# Shaping a nanobody against a Streptomyces DUF6924 protein

The target is a DUF6924 domain-containing protein from Streptomyces: MDAALVVRTDYGHEPIWRAIVTELTQPWGEDDERAALVHIVDDPAWSDATVEEIRAAAQAGDRTVFLVDSTAIRHSHFAMLAVDLDTTEETIPGQGTFRLEPAAVQEVHMQRFIDNVSFTDYIDQAARDPDNIVWSPY

The starting nanobody, numbered sequentially along its chain, is: QVQLVESGGGLVQAGGSLRLSCAASRSIRSFLSMGWYRQAPGKQRELVADITKGGSTKYADSVKGRFTIARDNAKNTAYLQMNSLKPEDTAVYYCNAKDNTPPLGVLWGQGTQVTVSS

Predicted complex (target, then binder):
């Protein structure tokens, strides 16, 4: 299984960024039995990058990319943006995304990698949640 | 390994002009974008100008109307024309490319000093 691809797009709040990275690198699974496997892109070339710019640069090989953007930095649960990379045709701007807590990144990445949960299922799950995010199941 | 080499920096009086060049060691046709960033002492590196493969441009507000970015695929080079220079433009200028190497491949040049005297 390839590492979960995480991209920093907000570069103005270093302590909060480091806290999110700490969450992303924690063991996961029911009893924390799984080591985190993340590829973190922390390069100012991606400051304020749009979802479309990220899709263009990440499309080969990955199914989902996870963004730490300005919304995530300010969010009470640090809700990151999951972006669908499986688009084969026209994509409506702003669609094909959902919010998730950092602790949920590994599970979502795995479920998408093995094709067990669709991206649309996660969008629907977030829409039904009172906070409009996907939570870790653990 | 692809390299980016900047040239054209130097010392200029306020109100003057400079043209920076960024030459790539191989074809830039597949690069998603090329751009210029700058960093003054004690400050964060900031975007100055960017031009996509398709020719779309974006500029920092502080340089709009004064700076122009261009991309020449035949010469594997990006250019930054800097007019009406101000002392506030003094910085090291770095060429950058999003080189279309997944995932999220980025190249940086070594930087060239631009100094604008008052």
């Amino acid at each position: 299984m390839d590492a979960a691809l995480v991209v920093r797009t907000d570069y103005g709040h270093e302590p909060i960024w480091r806290a999110i990275v700490t969450e992303l690198t924690q063991p996961w699974g029911e009893d924390d039995e799984r080591a985190a496997l993340v590829h973190i892109v922390d390069d100012p070339a991606w400051s304020d990058a749009t979802v479309e710019e990220i899709r263009a640069a990440a499309q080969a090989g990955d199914r989902t990319v996870f963004l730490v953007d300005s919304t995530a930095i300010r969010h009470s649960h640090f809700a990151m943006l999951a972006v669908d990379l499986d688009t084969t045709e026209e994509t409506i701007p702003g669609q094909g995304t959902f919010r998730l807590e950092p602790a949920a990144v590994q599970e979502v990445h795995m479920q998408r990698f093995i094709d067990n949960v669709s991206f649309t299922d996660y969008i629907d799950q977030a829409a039904r949640d009172p906070d409009n995010i996907v939570w870790s199941p653990y | 390994q692809v390299q980016l080499v900047e040239s054209g920096g130097g010392l200029v009086q306020a109100g003057g002009s400079l043209r920076l060049s960024c030459a790539a060691s191989r074809s830039i046709r597949s690069f998603l974008s090329m751009g210029w960033y700058r960093q003054a002492p004690g400050k964060q590196r900031e975007l100055v100008a960017d031009i996509t493969k398709g020719g779309s441009t974006k500029y920092a507000d502080s340089v709009k109307g004064r700076f122009t970015i261009a991309r020449d695929n035949a010469k594997n080079t990006a250019y930054l024309q800097m007019n009406s220079l101000k002392p506030e433009d003094t910085a090291v200028y770095y060429c950058n490319a999003k080189d279309n190497t997944p995932p999220l491949g980025v190249l940086w040049g070594q930087g060239t000093q631009v100094t604008v005297s008052s």

Every structure and binding effect here is computed rather than measured.

## The CDRs and the surface around target W46

Trial 1 makes two replacements in the binder, K58->R in CDR2 and V106->P in CDR3. What they do to predicted binding is weaken it sharply. Originally, K58 forms a salt bridge with target E53 and V106 rests against target A45 and W46, but the variant has no reliable placement. Arginine keeps the charge, while proline restricts the backbone and may distort the loop, though neither is tested alone.

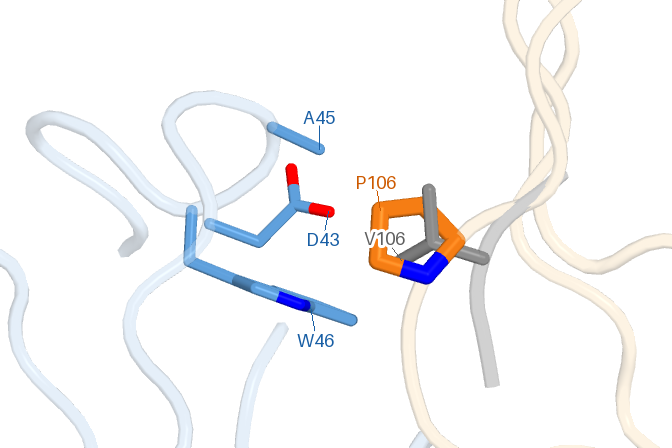
Binder V106->P, overlaid on the earlier pose, with the old side chain gray, the new one orange and target D43, A45 and W46 blue. Each close-up shows one of several predicted models, with close polar atoms joined by dashes; some don't hold up in repeat predictions, and the text doesn't count them.

Trial 2 combines K53->S, N100->G and T101->S in the binder. I'd call this set a heavy loser for predicted binding. Positions 53 and 101 make no lasting contact before or after, and position 100 goes from grazing target A56 to grazing Q59. Binder L104 even gains a backbone hydrogen bond to target W46, so the contacts don't explain the drop.

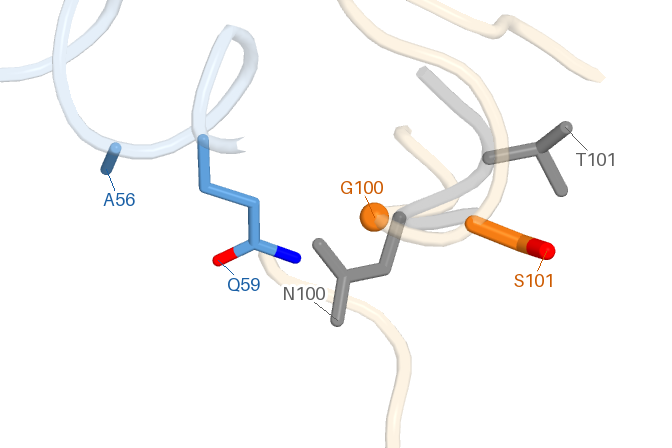
Binder N100->G and T101->S near target A56 and Q59.

For trial 3's L32->M, K58->Y and K98->I, modelled binding is much lower. In the starting binder, L32 touches target A57, while K98 lies against target A45 and W46 and hydrogen bonds to the A45 backbone. The variant's position is uncertain, but isoleucine's side chain cannot supply that bond, nor can tyrosine replace the salt bridge to target E53.

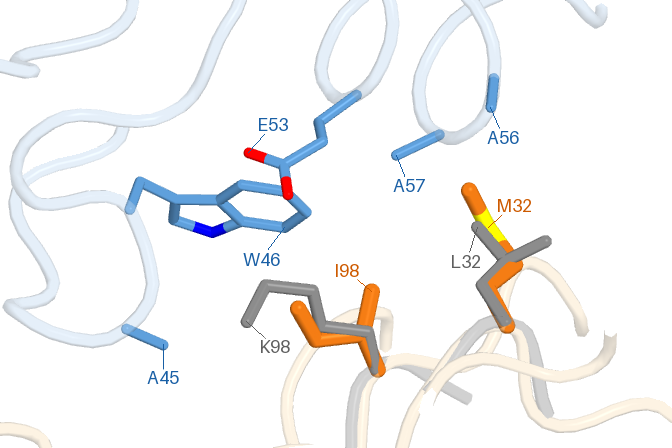
Binder K98->I and L32->M on the earlier pose, with target A45, W46 and A57.

In trial 4, K98->F with P102->I in the binder's CDR3 is predicted to strongly disfavor binding. No convincing complex emerges. Phenylalanine lacks the amine that lysine offers target A45, and replacing the proline beside target A60 may loosen the loop. Either could be responsible.

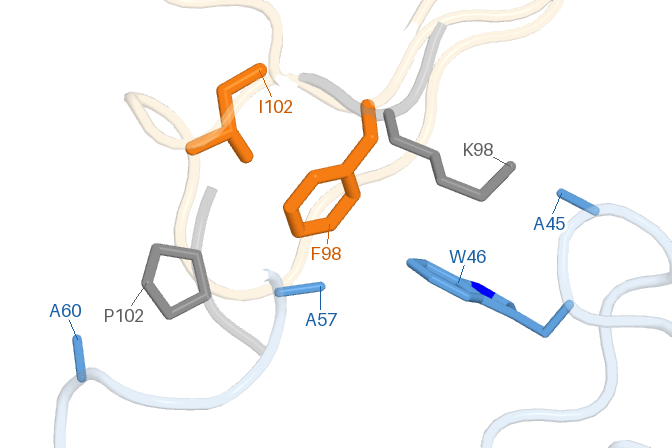
Binder K98->F and P102->I on the earlier pose, with target A45, W46 and A60.

## The hydrophobic pocket and its surroundings

Trial 5 brings N100->T, L104->F and V106->L. Their predicted effect is to weaken binding greatly. Binder N100 only brushes target A56, but L104 sits in a hydrophobic pocket of target L5, V7, V41, W46, A57 and A58, sharing a backbone hydrogen bond with A57. Enlarging it and nearby V106 together may spoil the fit, although there is no dependable structure to check.

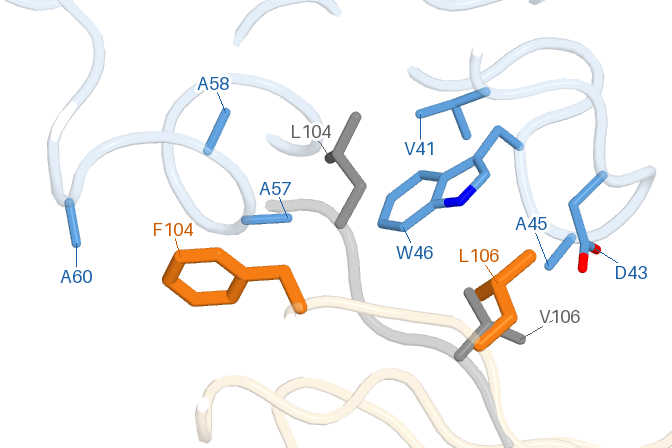
Binder L104->F and V106->L on the earlier pose, with target V41, A45, W46 and A57.

Trial 6 tries K58->Y, K98->A and L104->F, which I'd call a loser for computed binding by a wide margin. The variant cannot be placed with confidence. It removes the lysines that reach target E53 and A45 while also changing the pocket residue, so the damage cannot be pinned on phenylalanine.

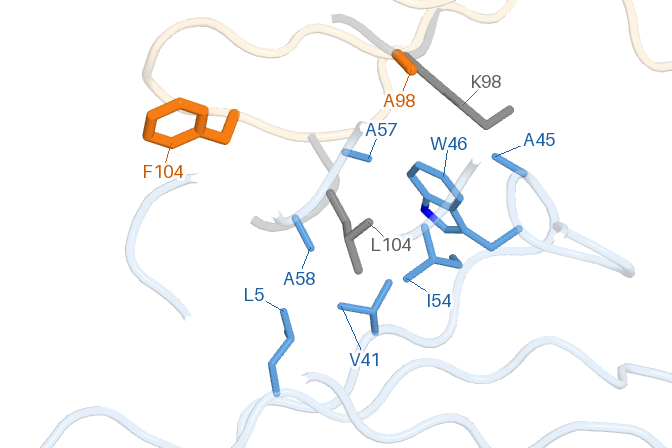
Binder L104->F and K98->A on the earlier pose, with target L5, V41, A45 and W46.

For L32->W and P103->Y in trial 7, expected binding is far lower. Binder L32 and P103 originally meet target A57 and L5, respectively. Large aromatic rings might crowd these spots, but the new arrangement is too uncertain to tell.

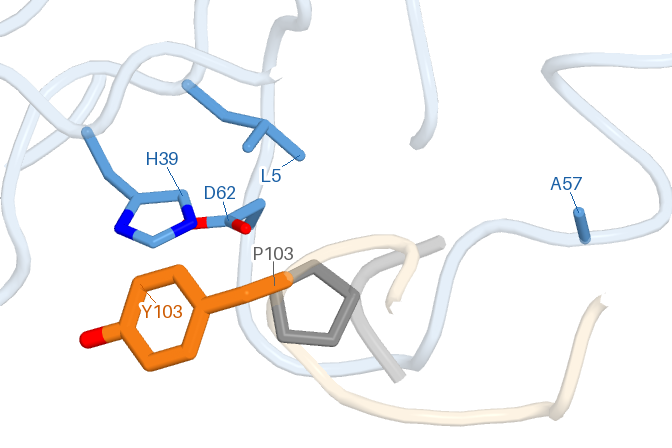
Binder P103->Y with target L5, H39, A57 and D62.

In trial 8, the binder's R29->S and L104->W are predicted to favor binding. Position 29 has no stable target contact in either form. W104 keeps most of leucine's pocket partners and reaches target I54, giving up A58 and the backbone bond to A57. Elsewhere, binder Y37 gains contact with target P44, and binder K58 and N100 hydrogen bond to the backbones of target D48 and A57, respectively. The broad indole ring plausibly fills the pocket better, though its effect isn't isolated. Both replacements carry forward, and this variant takes over from the starting design as the current lead.

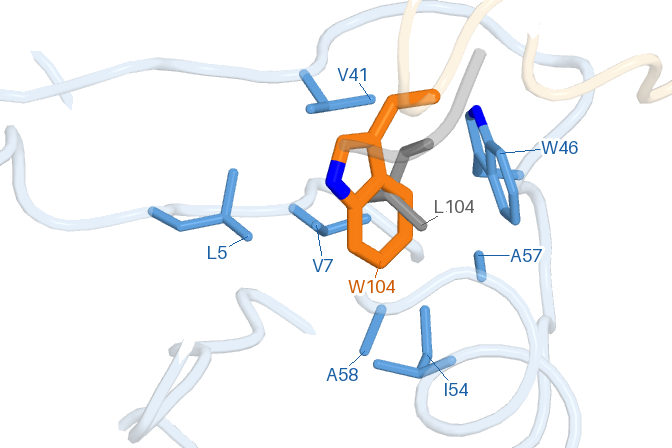
Binder L104->W among target L5, V7, V41, W46, I54 and A57.

Trial 9 applies L32->I, S56->R and W104->F to the current lead. What they do to modelled binding is weaken it severely, leaving no trustworthy pose. In the lead, binder L32 touches target A56 and A57, while binder S56 has no regular partner. Phenylalanine may fill the pocket less well than tryptophan, and isoleucine's different branching could also matter.

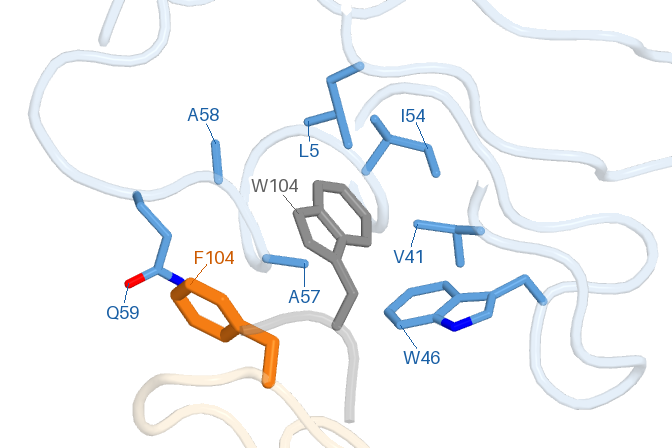
Binder W104->F on the earlier pose, with target L5, V41, W46 and I54.

Trial 10 makes L32->G, K98->S and P103->I. I'd call the trio a major loser for predicted binding. The new contacts are unresolved, but glycine has no side chain to lay against target A56 and A57, and serine is probably too short to reach target A45. Isoleucine also displaces a proline that now leans on target Q59.

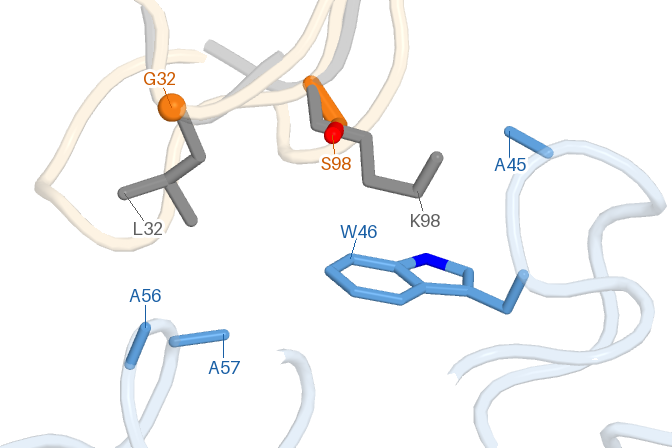
Binder K98->S and L32->G on the earlier pose, with target A45, W46, A56 and A57.

## CDR3 and the target loop around Q59 and D62

For trial 11's T101->S and P103->Y, predicted binding is lower. Binder position 101 still has no steady partner. Y103 keeps proline's contact with target Q59, adds L5, H39 and D62, and hydrogen bonds to D62, as binder W104 now does too. Binder N100 shifts its packing from target A57 to Q59. These richer contacts don't account for the decline, and the current lead stays.

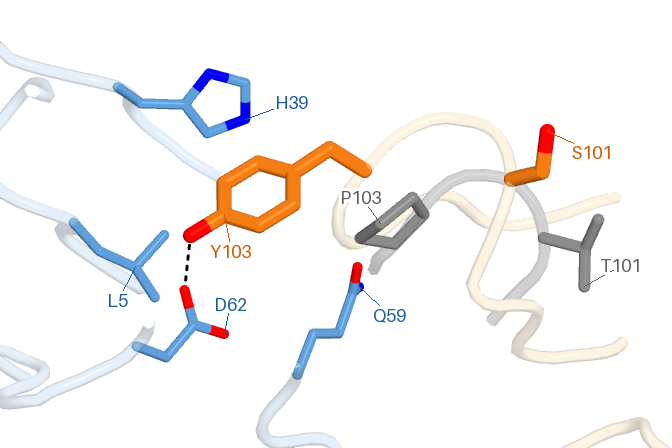
Binder P103->Y and T101->S with target L5, H39, Q59 and D62.

In trial 12, K98->Y, P103->N and V106->K within CDR3 are expected to disfavor binding heavily. No clear binding mode appears. The set removes the lysine bonded to target A45 and the proline beside target Q59. It also puts a long, charged side chain where valine nestles against target D43, A45 and W46, which may disturb that packing.

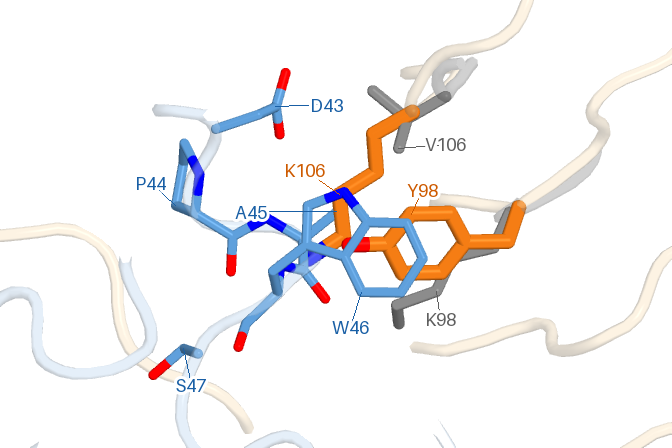
Binder K98->Y and V106->K on the earlier pose, with target D43, A45 and W46.

Trial 13 combines T101->S, P102->L and P103->Y. What they do to predicted binding is strengthen it. Binder S101 remains without a stable contact, but position 102, previously unengaged, now hydrogen bonds through its backbone to target Q59. Position 103 leaves Q59 for target H39 and D62, and binder Y103 and W104 both hydrogen bond to D62. Binder N100 trades target A57 for hydrogen bonding with Q59, while binder K58 loses its bond to target D48.

Only P102->L separates this variant from trial 11, so it makes the difference in this setting. Removing proline's ring probably lets the backbone settle against target Q59. All three replacements join the current lead.

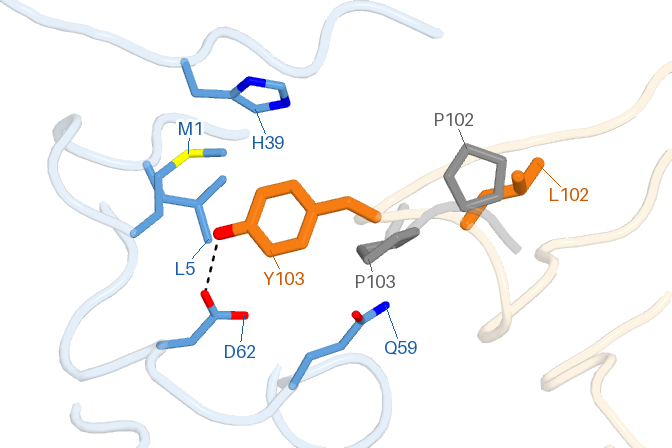
Binder P103->Y and P102->L with target H39, Q59 and D62.

Trial 14 introduces K58->R, Y103->R and W104->M, a set I'd call a big loser for modelled binding. Binder R58 keeps the salt bridge to target E53. R103 forms one with target D62, touches L5 and Q59, and bonds to the A3 backbone. However, M104 has no lasting hold on the pocket, and binder N100 and L102 lose hydrogen bonds to target Q59. The new charge pairing apparently cannot make up for those losses.

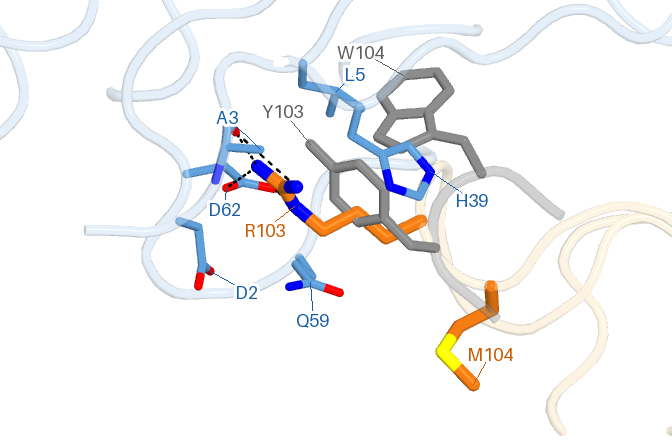
Binder W104->M and Y103->R, with the old binder laid onto the new pose, near target A3, L5, Q59 and D62.

## Around target E53 and the pocket's rim

For K98->M, L102->Q and V106->K in trial 15, computed binding is much lower. The nanobody shifts on the target. Its M98 touches target W46 and A57 without lysine's bond to A45, and its Q102 merely skims target Q59. Binder K106 stays against target A45 and W46, but it and binder R45 now pair with target E53 in place of binder K58. The relocated positive charge may draw the binder into a poorer position.

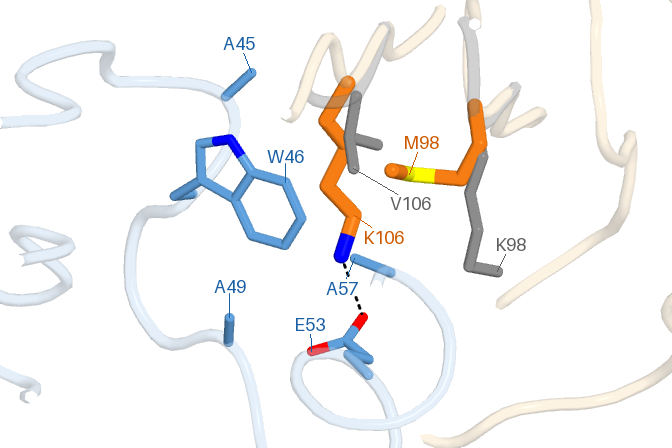
Binder V106->K and K98->M, with the old binder laid onto the new pose, near target A45, W46, E53 and A57.

In trial 16, L32->I, K58->R and Y103->F on the binding face are predicted to disfavor binding greatly. Binder I32 and R58 keep their predecessors' partners, and R58 adds a bond to the target's D48 backbone. F103 touches target H39 and Q59 but lacks the hydroxyl that bonded to D62. Binder L102 and W104 also lose their hydrogen bonds, and W108 its packing against target D43. The hydroxyl may organize this network, though it isn't tested separately.

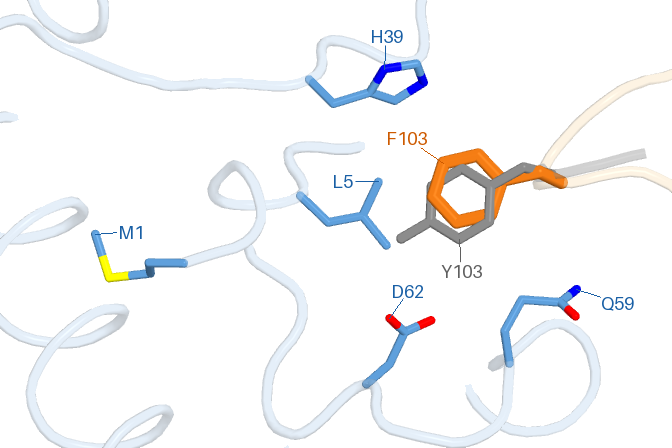
Binder Y103->F with target H39, Q59 and D62.

## The whole interface

The best design comes from trial 13. It carries R29->S, T101->S, P102->L, P103->Y and L104->W, has a confidently modelled interface, and is predicted to bind far better than the start.

Its sequence is: QVQLVESGGGLVQAGGSLRLSCAASRSISSFLSMGWYRQAPGKQRELVADITKGGSTKYADSVKGRFTIARDNAKNTAYLQMNSLKPEDTAVYYCNAKDNSLYWGVLWGQGTQVTVSS

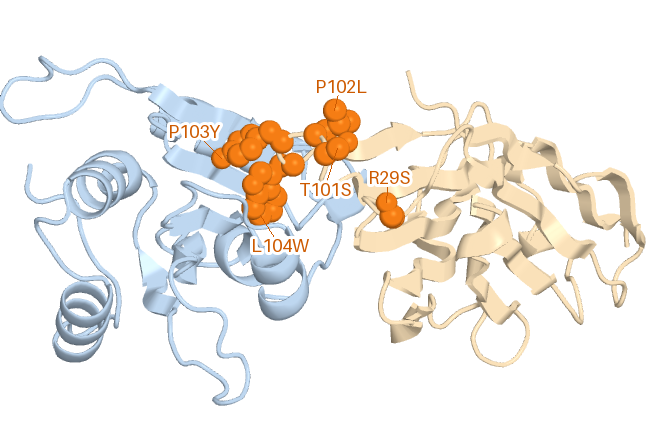
The final complex, with the target pale blue, the binder pale orange and side chains that differ from the start as orange spheres.

The predictions favor tryptophan at binder position 104, filling the pocket of target L5, V7, V41, W46, I54 and A57 while donating a hydrogen bond to D62. They favor a hydroxyl-bearing tyrosine at 103 for that same aspartate, provided leucine replaces proline at 102, where the backbone joins binder N100 in engaging target Q59.

Around this core, the favored binder keeps K58's positive charge opposite target E53, K98's long reach to the target's A45 backbone, and nonpolar L32 against target A56 and A57. Its compact V106 and framework aromatics Y37 and W108 cover target D43 to W46.

The predictions argue against phenylalanine or methionine at 104 and against replacing L32, K58, K98 or V106, although each warning rests on combined replacements. Extra salt bridges look like a poor trade when pocket packing or the hydrogen bonds to target Q59 are lost with them.